The target is large ribosomal subunit protein bL21 from Actinomycetota.

Target sequence: MYAIVKTGGKQYRVEQGQELLVEKLDVEAGASVALEPVLVKGDAVAIGADALKSAKVGATVVEHIKGPKIRIFKFKPKRGYKRTTGHRQPLTRIRIDSISA

Starting antibody Fv, with heavy (HC) and light (LC) chains each numbered sequentially: VH: DVQLQESGPSLVKPSQTLSLTCSVTGDSVSSNFWSWIRKFPGNRLEYMGYVYDGGRTNYNPSLKSRISITRDTSKNQYYLDLNSVTTEDTATYYCANRILDYWGQGTLVTVSA VL: DIVLTQSPATLSVTPGNSVSLSCRASQSVEEVLHWYQQKSHESPRLLIKYADVLESGIPSRFRGRGRGTRFRLSINSVETEDFGMYFCQQSRSANYTFGGGTKLEIK

Predicted starting complex, target first:
Amino acid sequence: MYAIVKTGGKQYRVEQGQELLVEKLDVEAGASVALEPVLVKGDAVAIGADALKSAKVGATVVEHIKGPKIRIFKFKPKRGYKRTTGHRQPLTRIRIDSISA
Amino acid sequence: DVQLQESGPSLVKPSQTLSLTCSVTGDSVSSNFWSWIRKFPGNRLEYMGYVYDGGRTNYNPSLKSRISITRDTSKNQYYLDLNSVTTEDTATYYCANRILDYWGQGTLVTVSA
Amino acid sequence: DIVLTQSPATLSVTPGNSVSLSCRASQSVEEVLHWYQQKSHESPRLLIKYADVLESGIPSRFRGRGRGTRFRLSINSVETEDFGMYFCQQSRSANYTFGGGTKLEIK
């Protein structure tokens, strides 16, 4: 059984027991969160609002981290001048505890 | 299949340290979350705290000055130390995983002179 | 701390009748609330997770409902093995808390 969950504007394929990085969640490390499934695949595929009313994906927040440093290129219209600033995407590591349909 | 078993003394004198061991089979204490919970006389449950990745801990604020939860990954065990106990610490102590779907059998610890 | 208040403290019921147990949270826990049963001389047993998800191996006569601050556990047609203590527990906060419990006893 797997689910497709939507969080932070992105979709993720998840299975029970899986750890993954997602866009930062406003939930303390150690606390639980219910993620919104858009699809659950078990014996049959559950999709759409009526089929998913009872579907839930439970997860635990493991930690909050900063992702890899990426360059934010800032270009000014003057010739030869370039400025870069570092940016690290705030991310949350979660563990999938349960998927239910 | 995860199994947890508490061990330690059943009687502790006031002002001493209560020390318990949880032995885990079917999973590794080096990962995941591992908890201690106690049940007082009168059936009140209290979540005491847990240890997780990297040896990080979270403790019930009411116990934070007295509690320590540690682990030994080579023995696959984790431990509760509760300092400066009083008779109010008399309870049945349980170890459990984070989602509390696997519990030990519980061990009664009496704090008495 | 998020305080969970369970009512009633004791509930007497004749086997075959249905009951509903209440848990109220001092602040929203969304749906991150769980129900446990504990019989005499046993460890707690997870019944319901995330308000309404039945744990594997738990009879379908158990049902959970609620979101936010108000939750209920229903037992349809109580059986003799259902007598014991029932606790709600939240994990929406890293400082997990339990309710005070409801004792379900034979009438």
């Amino acid at each position: 059984m797997y689910a497709i969950v939507k969080t932070g504007g992105k979709q993720y394929r998840v299975e029970q027991g899986q750890e993954l990085l997602v866009e930062k969640l406003d939930v303390e490390a150690g606390a639980s969160v219910a993620l919104e499934p858009v699809l659950v695949k078990g014996d049959a595929v559950a999709i759409g609002a009526d089929a998913l009313k009872s579907a839930k994906v439970g997860a635990t927040v493991v930690e909050h981290i900063k992702g890899p440093k990426i360059r934010i290129f800032k270009f000014k219209p003057k010739r030869g001048y370039k400025r870069t600033t570092g940016h690290r995407q705030p991310l949350t590591r979660i563990r999938i505890d349960s998927i239910s349909a | 299949d995860v199994q947890l078993q508490e061990s330690g003394p059943s009687l502790v004198k006031p002002s001493q340290t209560l020390s318990l061991t949880c032995s885990v089979t079917g999973d590794s204490v080096s990962s995941n979350f591992w908890s201690w919970i106690r049940k007082f006389p009168g059936n009140r449950l209290e979540y005491m705290g847990y240890v997780y990745d990297g040896g990080r801990t979270n403790y019930n604020p009411s116990l934070k000055s007295r509690i320590s939860i540690t682990r030994d990954t080579s023995k696959n065990q984790y431990y509760l130390d509760l300092n400066s106990v009083t008779t109010e610490d008399t309870a049945t102590y349980y170890c459990a995983n984070r989602i509390l779907d696997y519990w030990g059998q519980g061990t009664l610890v009496t704090v008495s002179a | 701390d998020i305080v969970l208040t369970q009512s009633p403290a004791t509930l007497s019921v004749t086997p075959g009748n249905s009951v509903s147990l209440s848990c109220r949270a001092s602040q929203s826990v969304e749906e991150v609330l769980h129900w446990y049963q504990q019989k005499s001389h046993e460890s707690p047993r997870l019944l319901i997770k995330y308000a309404d998800v039945l744990e594997s191996g738990i009879p379908s006569r158990f049902r959970g409902r609620g979101r936010g601050t108000r939750f209920r556990l229903s037992i349809n047609s109580v059986e003799t093995e259902d007598f014991g203590m029932y606790f709600c527990q939240q994990s929406r906060s890293a400082n997990y808390t339990f309710g005070g419990g409801t004792k379900l006893e034979i009438k």

Every structure and outcome here is computed, and none has been measured in an experiment.

## Trial 1: HC N32W + LC Y50D

HC N32 hydrogen-bonds to the target's R95, while LC Y50 lies against the target's S32 and G58 and bonds to K56 and A59. Mutating both leaves the predicted hold on the target far looser. No reliable pose emerges, so the damage can't be traced to either mutation.

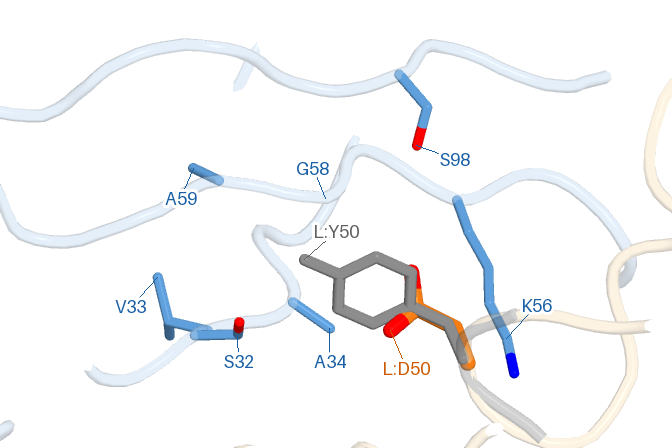
LC Y50D overlaid on the earlier pose near target S32, K56 and G58, with the old side chain gray, the new orange and target residues blue. Each close-up shows one of several predicted models, with close polar atoms joined by dashes; some don't hold up in repeat predictions, and the text doesn't count them.

## Trial 2: HC F33L + LC Y50W

HC F33 rests on target G30, T60 and V62, and LC Y50 on S32 and G58. The predicted effect of this pair is stronger binding, and the variant becomes the incumbent. The leucine meets target R95, while the tryptophan spreads onto V33 and A34. Broader coverage may help, though either mutation could be responsible.

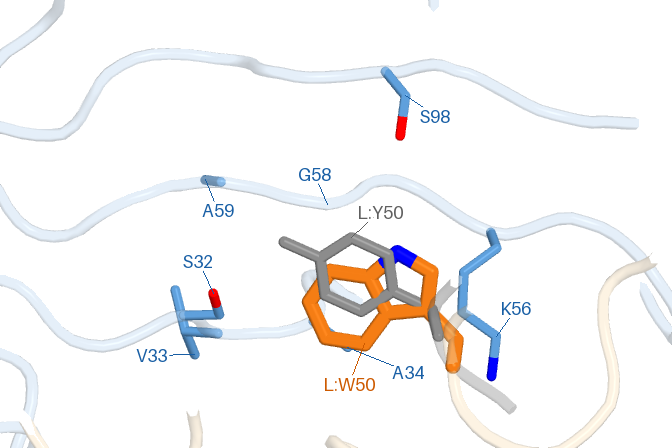
LC Y50W beside target S32, V33, A34, K56 and G58.

## Trial 3: HC Y52F + HC R98N

HC Y52 touches target V62, and HC R98 bonds to T60 and forms a salt bridge with D97. Against the incumbent, these mutations raise predicted affinity, and both are kept. The phenylalanine also reaches target A29 and G30, the asparagine hydrogen-bonds to D97, and HC D53 pairs with R95. Removing a positive charge near R95 may be worth more than the lost bridge.

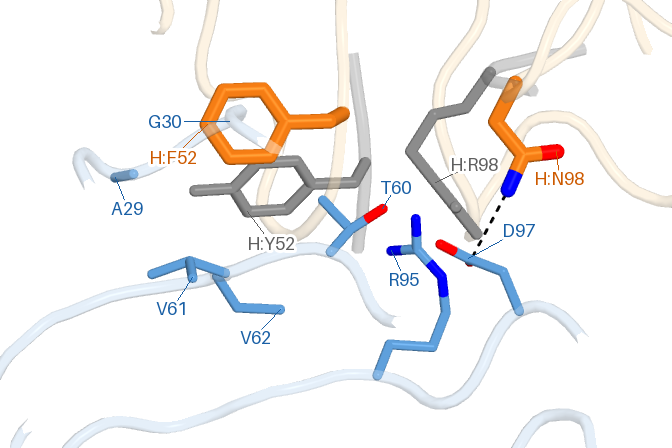
HC Y52F + HC R98N among target A29, G30, T60, V62 and D97.

## Trial 4: HC S31N + LC W50Y + LC S91T

HC S31 has no stable contact, LC W50 covers target S32 to A34, K56 and G58, and LC S91 hydrogen-bonds to S32. The short version: likely no change, so the incumbent stays. The asparagine remains unengaged and the threonine preserves serine's bonds. The tyrosine covers less but bonds to target D97, perhaps an even trade.

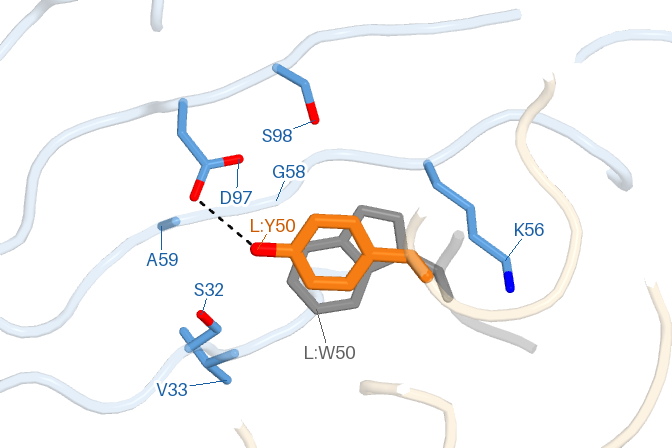
LC W50Y near target S32, K56, G58 and D97.

## Trial 5: HC N32F + LC V32L

HC N32 bonds to target R95, and LC V32 touches target S32. Adding these mutations is expected to make binding much weaker. The leucine gains target V33, but the phenylalanine only leans on R95, which also loses its bridge to HC D53. Stripping an arginine of its polar partners is a plausible cost.

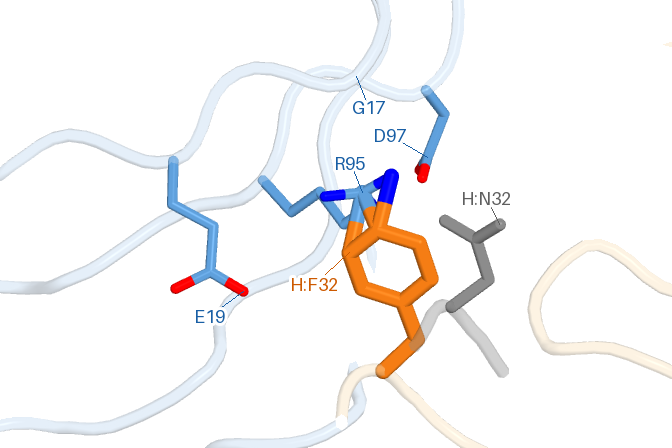
HC N32F near target E19, R95 and D97.

## Trial 6: HC S31N + LC W50Y + LC Y96K

HC S31 is unengaged, LC W50 spans target S32 to A34, K56 and G58, and LC Y96 bonds to the backbone of G30. These three mutations strengthen predicted binding and join the incumbent. The lysine keeps the G30 bond, the tyrosine bonds to target D97, and HC N98 now bonds to T60.

Trial 4 shares the first two mutations, so the difference lies in gaining LC K96 or keeping LC S91. A lysine may suit a loop carrying the target's acidic D26 and E28, though no salt bridge to them appears.

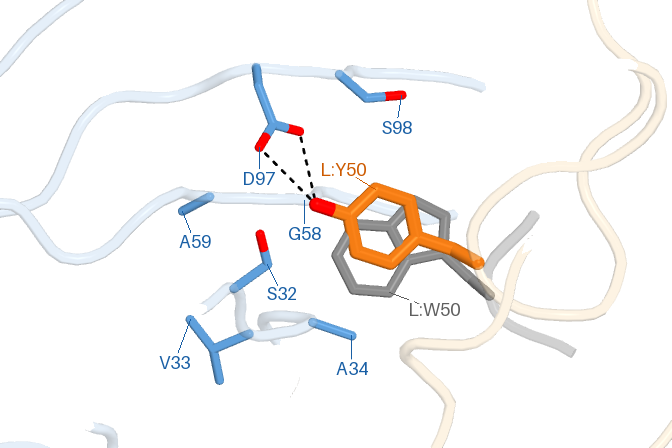
LC W50Y beside target S32, G58, D97 and S98.

## Trial 7: HC F52T + LC R92H

HC F52 sits on target A29 and G30, and LC R92 bonds to the backbone of D26. The pair loosens the modelled grip relative to the incumbent. The threonine finds no lasting partner and the histidine only grazes target A31 and S32. Both are probably too short for the old contacts.

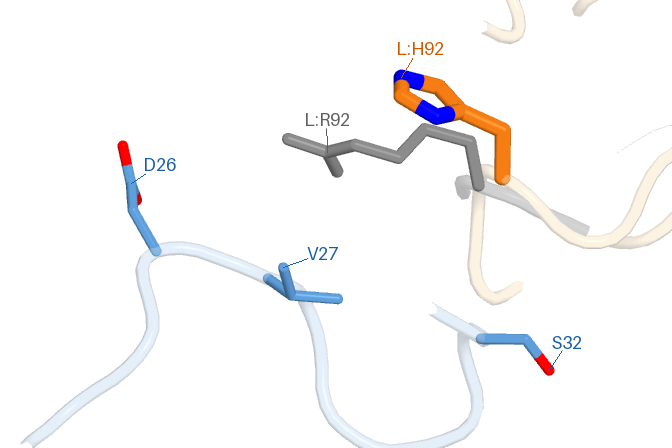
LC R92H near target D26, V27 and S32.

## Trial 8: HC F52Y + HC N98S

HC F52 covers target A29 and G30, while HC N98 bonds to T60. The computed effect of these mutations is weaker binding. The tyrosine shifts to target V62, the serine loses contact, and HC D53 parts from R95. An added hydroxyl may keep the ring off its small, nonpolar seat.

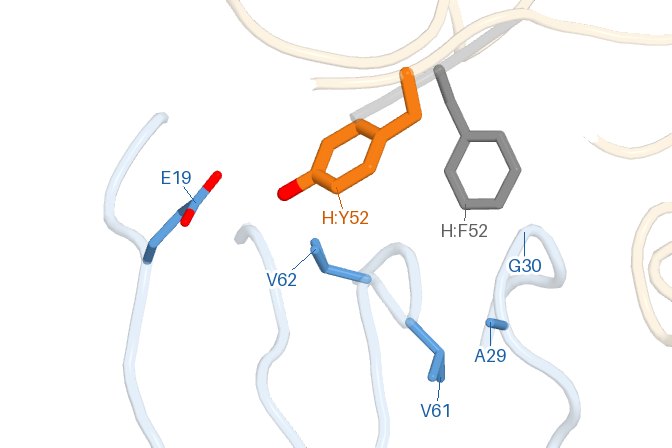
HC F52Y near target A29, G30 and V62.

## Trial 9: HC L33R + LC E31T + LC K49R

HC L33 touches target G30, LC E31 pairs with K56, and framework residue LC K49 brushes S98. With the incumbent as baseline, this trio sharply lowers predicted affinity. There is no dependable pose to inspect, but crowding a charge into the leucine's place or losing the K56 bridge could contribute.

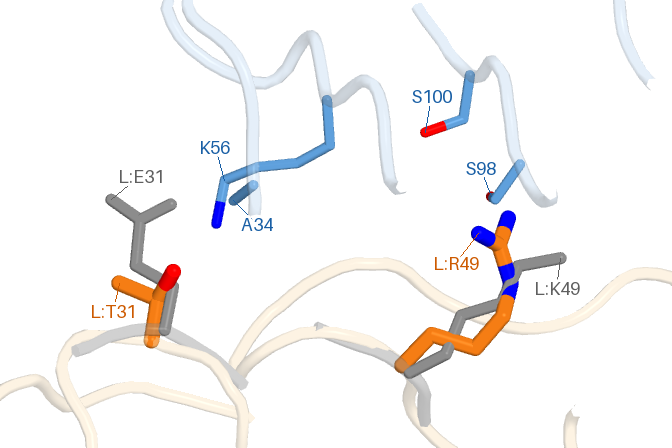
LC E31T + LC K49R overlaid on the earlier pose near target A34, K56 and S98.

## Trial 10: HC F52W + HC D53R + LC R92M

HC F52 contacts target A29 and G30, HC D53 pairs with R95 despite nearby E19, and LC R92 bonds to D26. In short, the prediction is worse binding. The arginine pairs with target E19 but approaches R93, seemingly swapping one repulsion for another. The tryptophan moves to target V61 and V62, and the methionine loses the D26 bond.

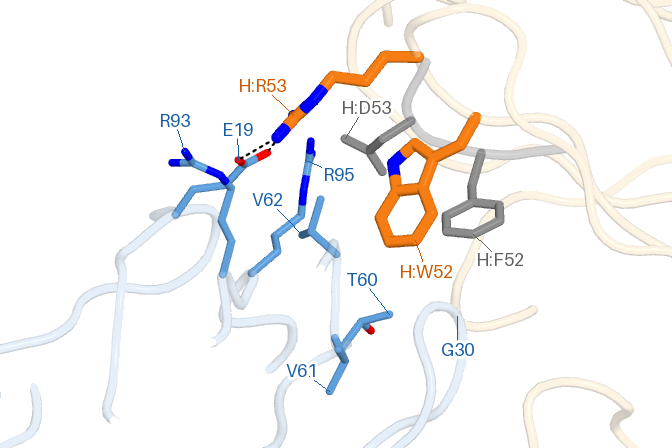
HC F52W + HC D53R among target E19, V61, V62, R93 and R95.

## Trial 11: HC F52Y + LC Y50W

HC F52 lies on target A29 and G30, and LC Y50 bonds to K56 and D97. Adding this pair is expected to weaken binding. The tyrosine again abandons A29 and G30, this time bonding to target E19, and the tryptophan lacks the D97 bond. The new contacts apparently don't repay those losses.

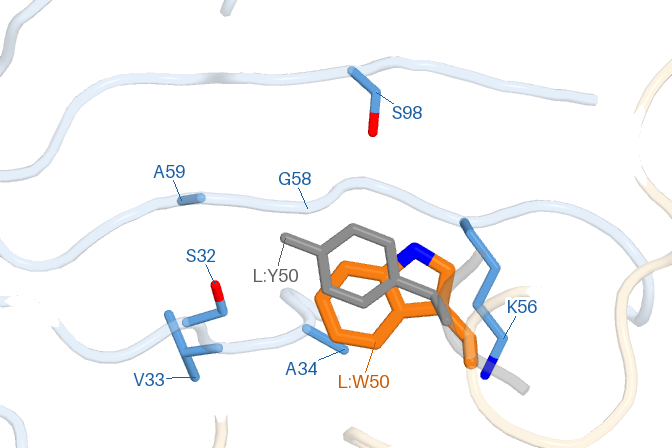
LC Y50W beside target V33, A34, K56 and G58.

## Trial 12: LC Y50A + LC V53A

LC Y50 covers target S32, G58 and S98, and LC V53 touches K56. The two alanines greatly weaken predicted binding. Both still reach K56, but the ring's coverage and its bond to target D97 vanish, making the tyrosine the likelier loss.

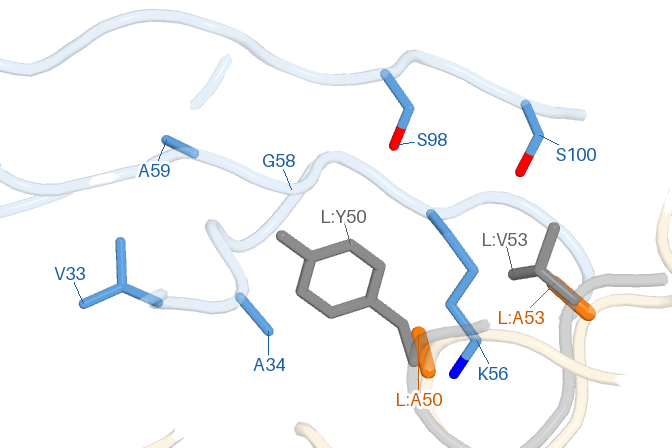
LC Y50A + LC V53A near target K56, G58 and S98.

## Trial 13: HC D53Y + LC A94N

HC D53 touches target V62 and pairs with R95, while LC A94 holds E28 through a backbone bond. These mutations leave the predicted hold far looser than the incumbent's. The asparagine keeps E28, and the tyrosine bonds to target E19 but cannot pair with R95. That bridge may matter, although the one from LC E31 to K56 also disappears.

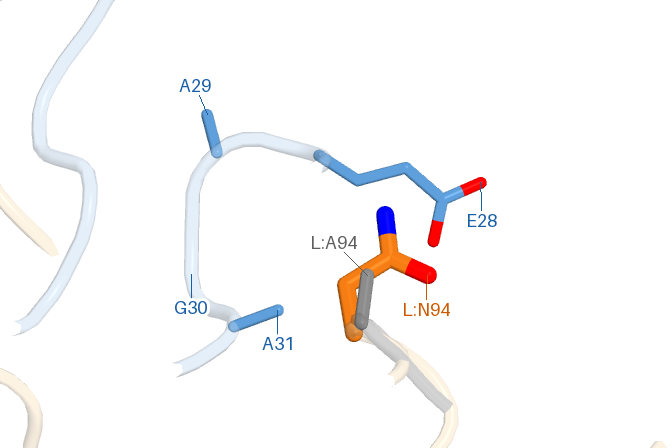
LC A94N beside target E28, A29 and G30.

## Trial 14: HC N32Y + LC Y50V

HC N32 bonds to target R95, and LC Y50 reaches S32, K56, G58, D97 and S98. The predicted effect is much weaker binding. The new tyrosine touches R95 without bonding, and the valine retains only K56. Both losses echo trials 5 and 12, so both may contribute.

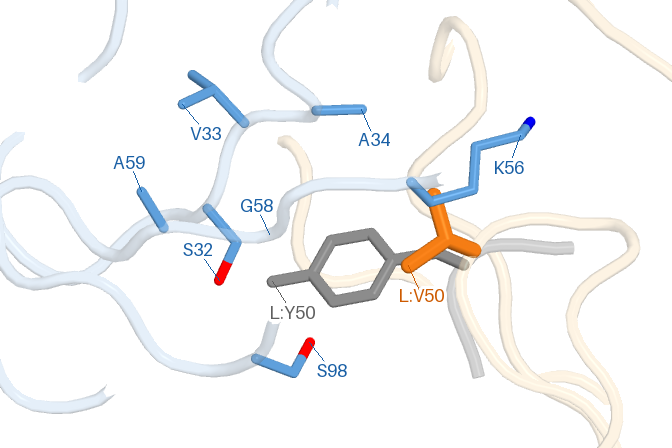
LC Y50V near target S32, K56, G58 and S98.

## Trial 15: HC L33F + HC F52Y + HC N98R

HC L33 touches target G30, HC F52 covers A29 and G30, and HC N98 bonds to T60. Restoring the starting residues lowers predicted affinity far below the incumbent's. The phenylalanine regains target T60 and V62, but the tyrosine scarcely makes contact. The arginine bridges to D97 while crowding R95, which loses HC D53, so repulsion plausibly offsets the extra contacts.

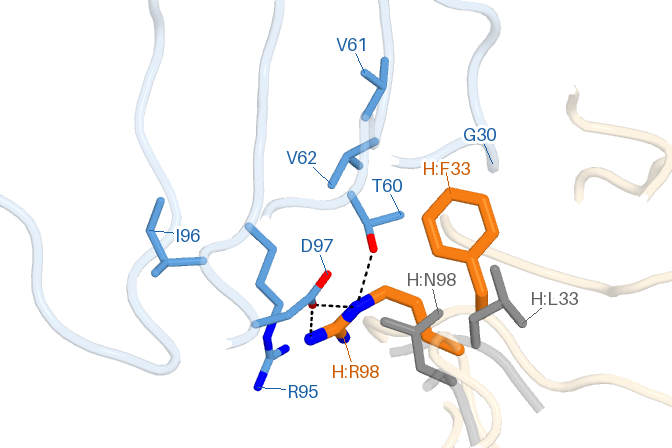
HC N98R + HC L33F among target G30, T60, V62, R95 and D97.

## Trial 16: LC V32G + LC Y50F + LC S91I

LC V32 rests on target S32 and V33, LC Y50 bonds to D97, and LC S91 pairs backbones with target S32. The short version: worse predicted binding. The isoleucine keeps the backbone bond, but the glycine loses contact and the phenylalanine, though well packed, has no hydroxyl for D97. Either loss could explain the drop.

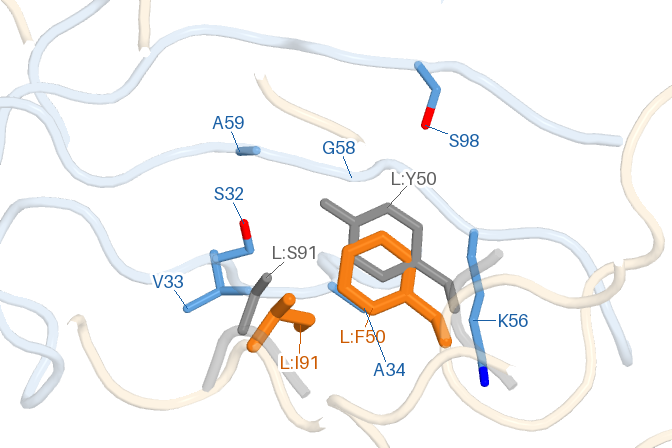
LC Y50F + LC S91I near target S32, V33, A34 and G58.

## What the target wants

The best design comes from trial 6 and is predicted to bind far better than the start. It carries HC S31N + HC F33L + HC Y52F + HC R98N + LC Y96K.

Final sequence: VH: DVQLQESGPSLVKPSQTLSLTCSVTGDSVSNNLWSWIRKFPGNRLEYMGYVFDGGRTNYNPSLKSRISITRDTSKNQYYLDLNSVTTEDTATYYCANNILDYWGQGTLVTVSA VL: DIVLTQSPATLSVTPGNSVSLSCRASQSVEEVLHWYQQKSHESPRLLIKYADVLESGIPSRFRGRGRGTRFRLSINSVETEDFGMYFCQQSRSANKTFGGGTKLEIK

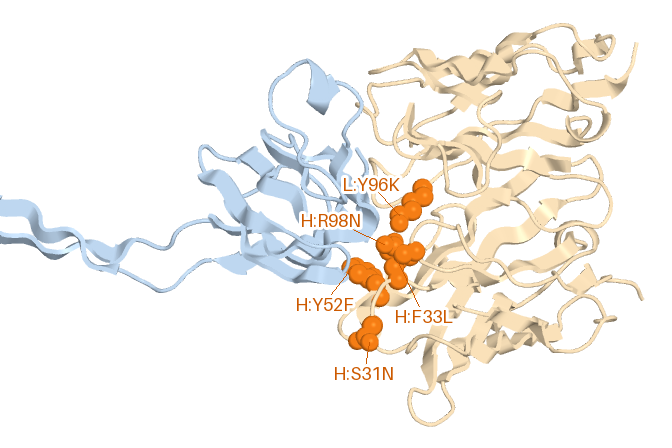
The final complex, with the target pale blue, the binder pale orange and side chains that differ from the start as orange spheres.

Since the mutations came in groups, each preference is an inference. Around target R95, the predictions favor compact polar partners: HC N32 to hydrogen-bond, HC D53 to pair charges, and neutral HC N98 beside T60. Target A29 and G30 suit nonpolar cover from HC F52 and HC L33, with LC K96 bonding to the G30 backbone.

The patch around target S32 and G58 calls for an aromatic at LC 50, preferably tyrosine, which also reaches D97. The predictions favor keeping LC V32 on target S32 and V33, acidic LC E31 and LC D52 beside K56, and LC R92 reaching D26. LC S91 and LC A94 add backbone bonds that survive the substitutions tried.

The predictions disfavor aromatics at HC 32, small residues at LC 50, tyrosine, tryptophan or threonine at HC 52, and arginine at HC 33, 53 or 98.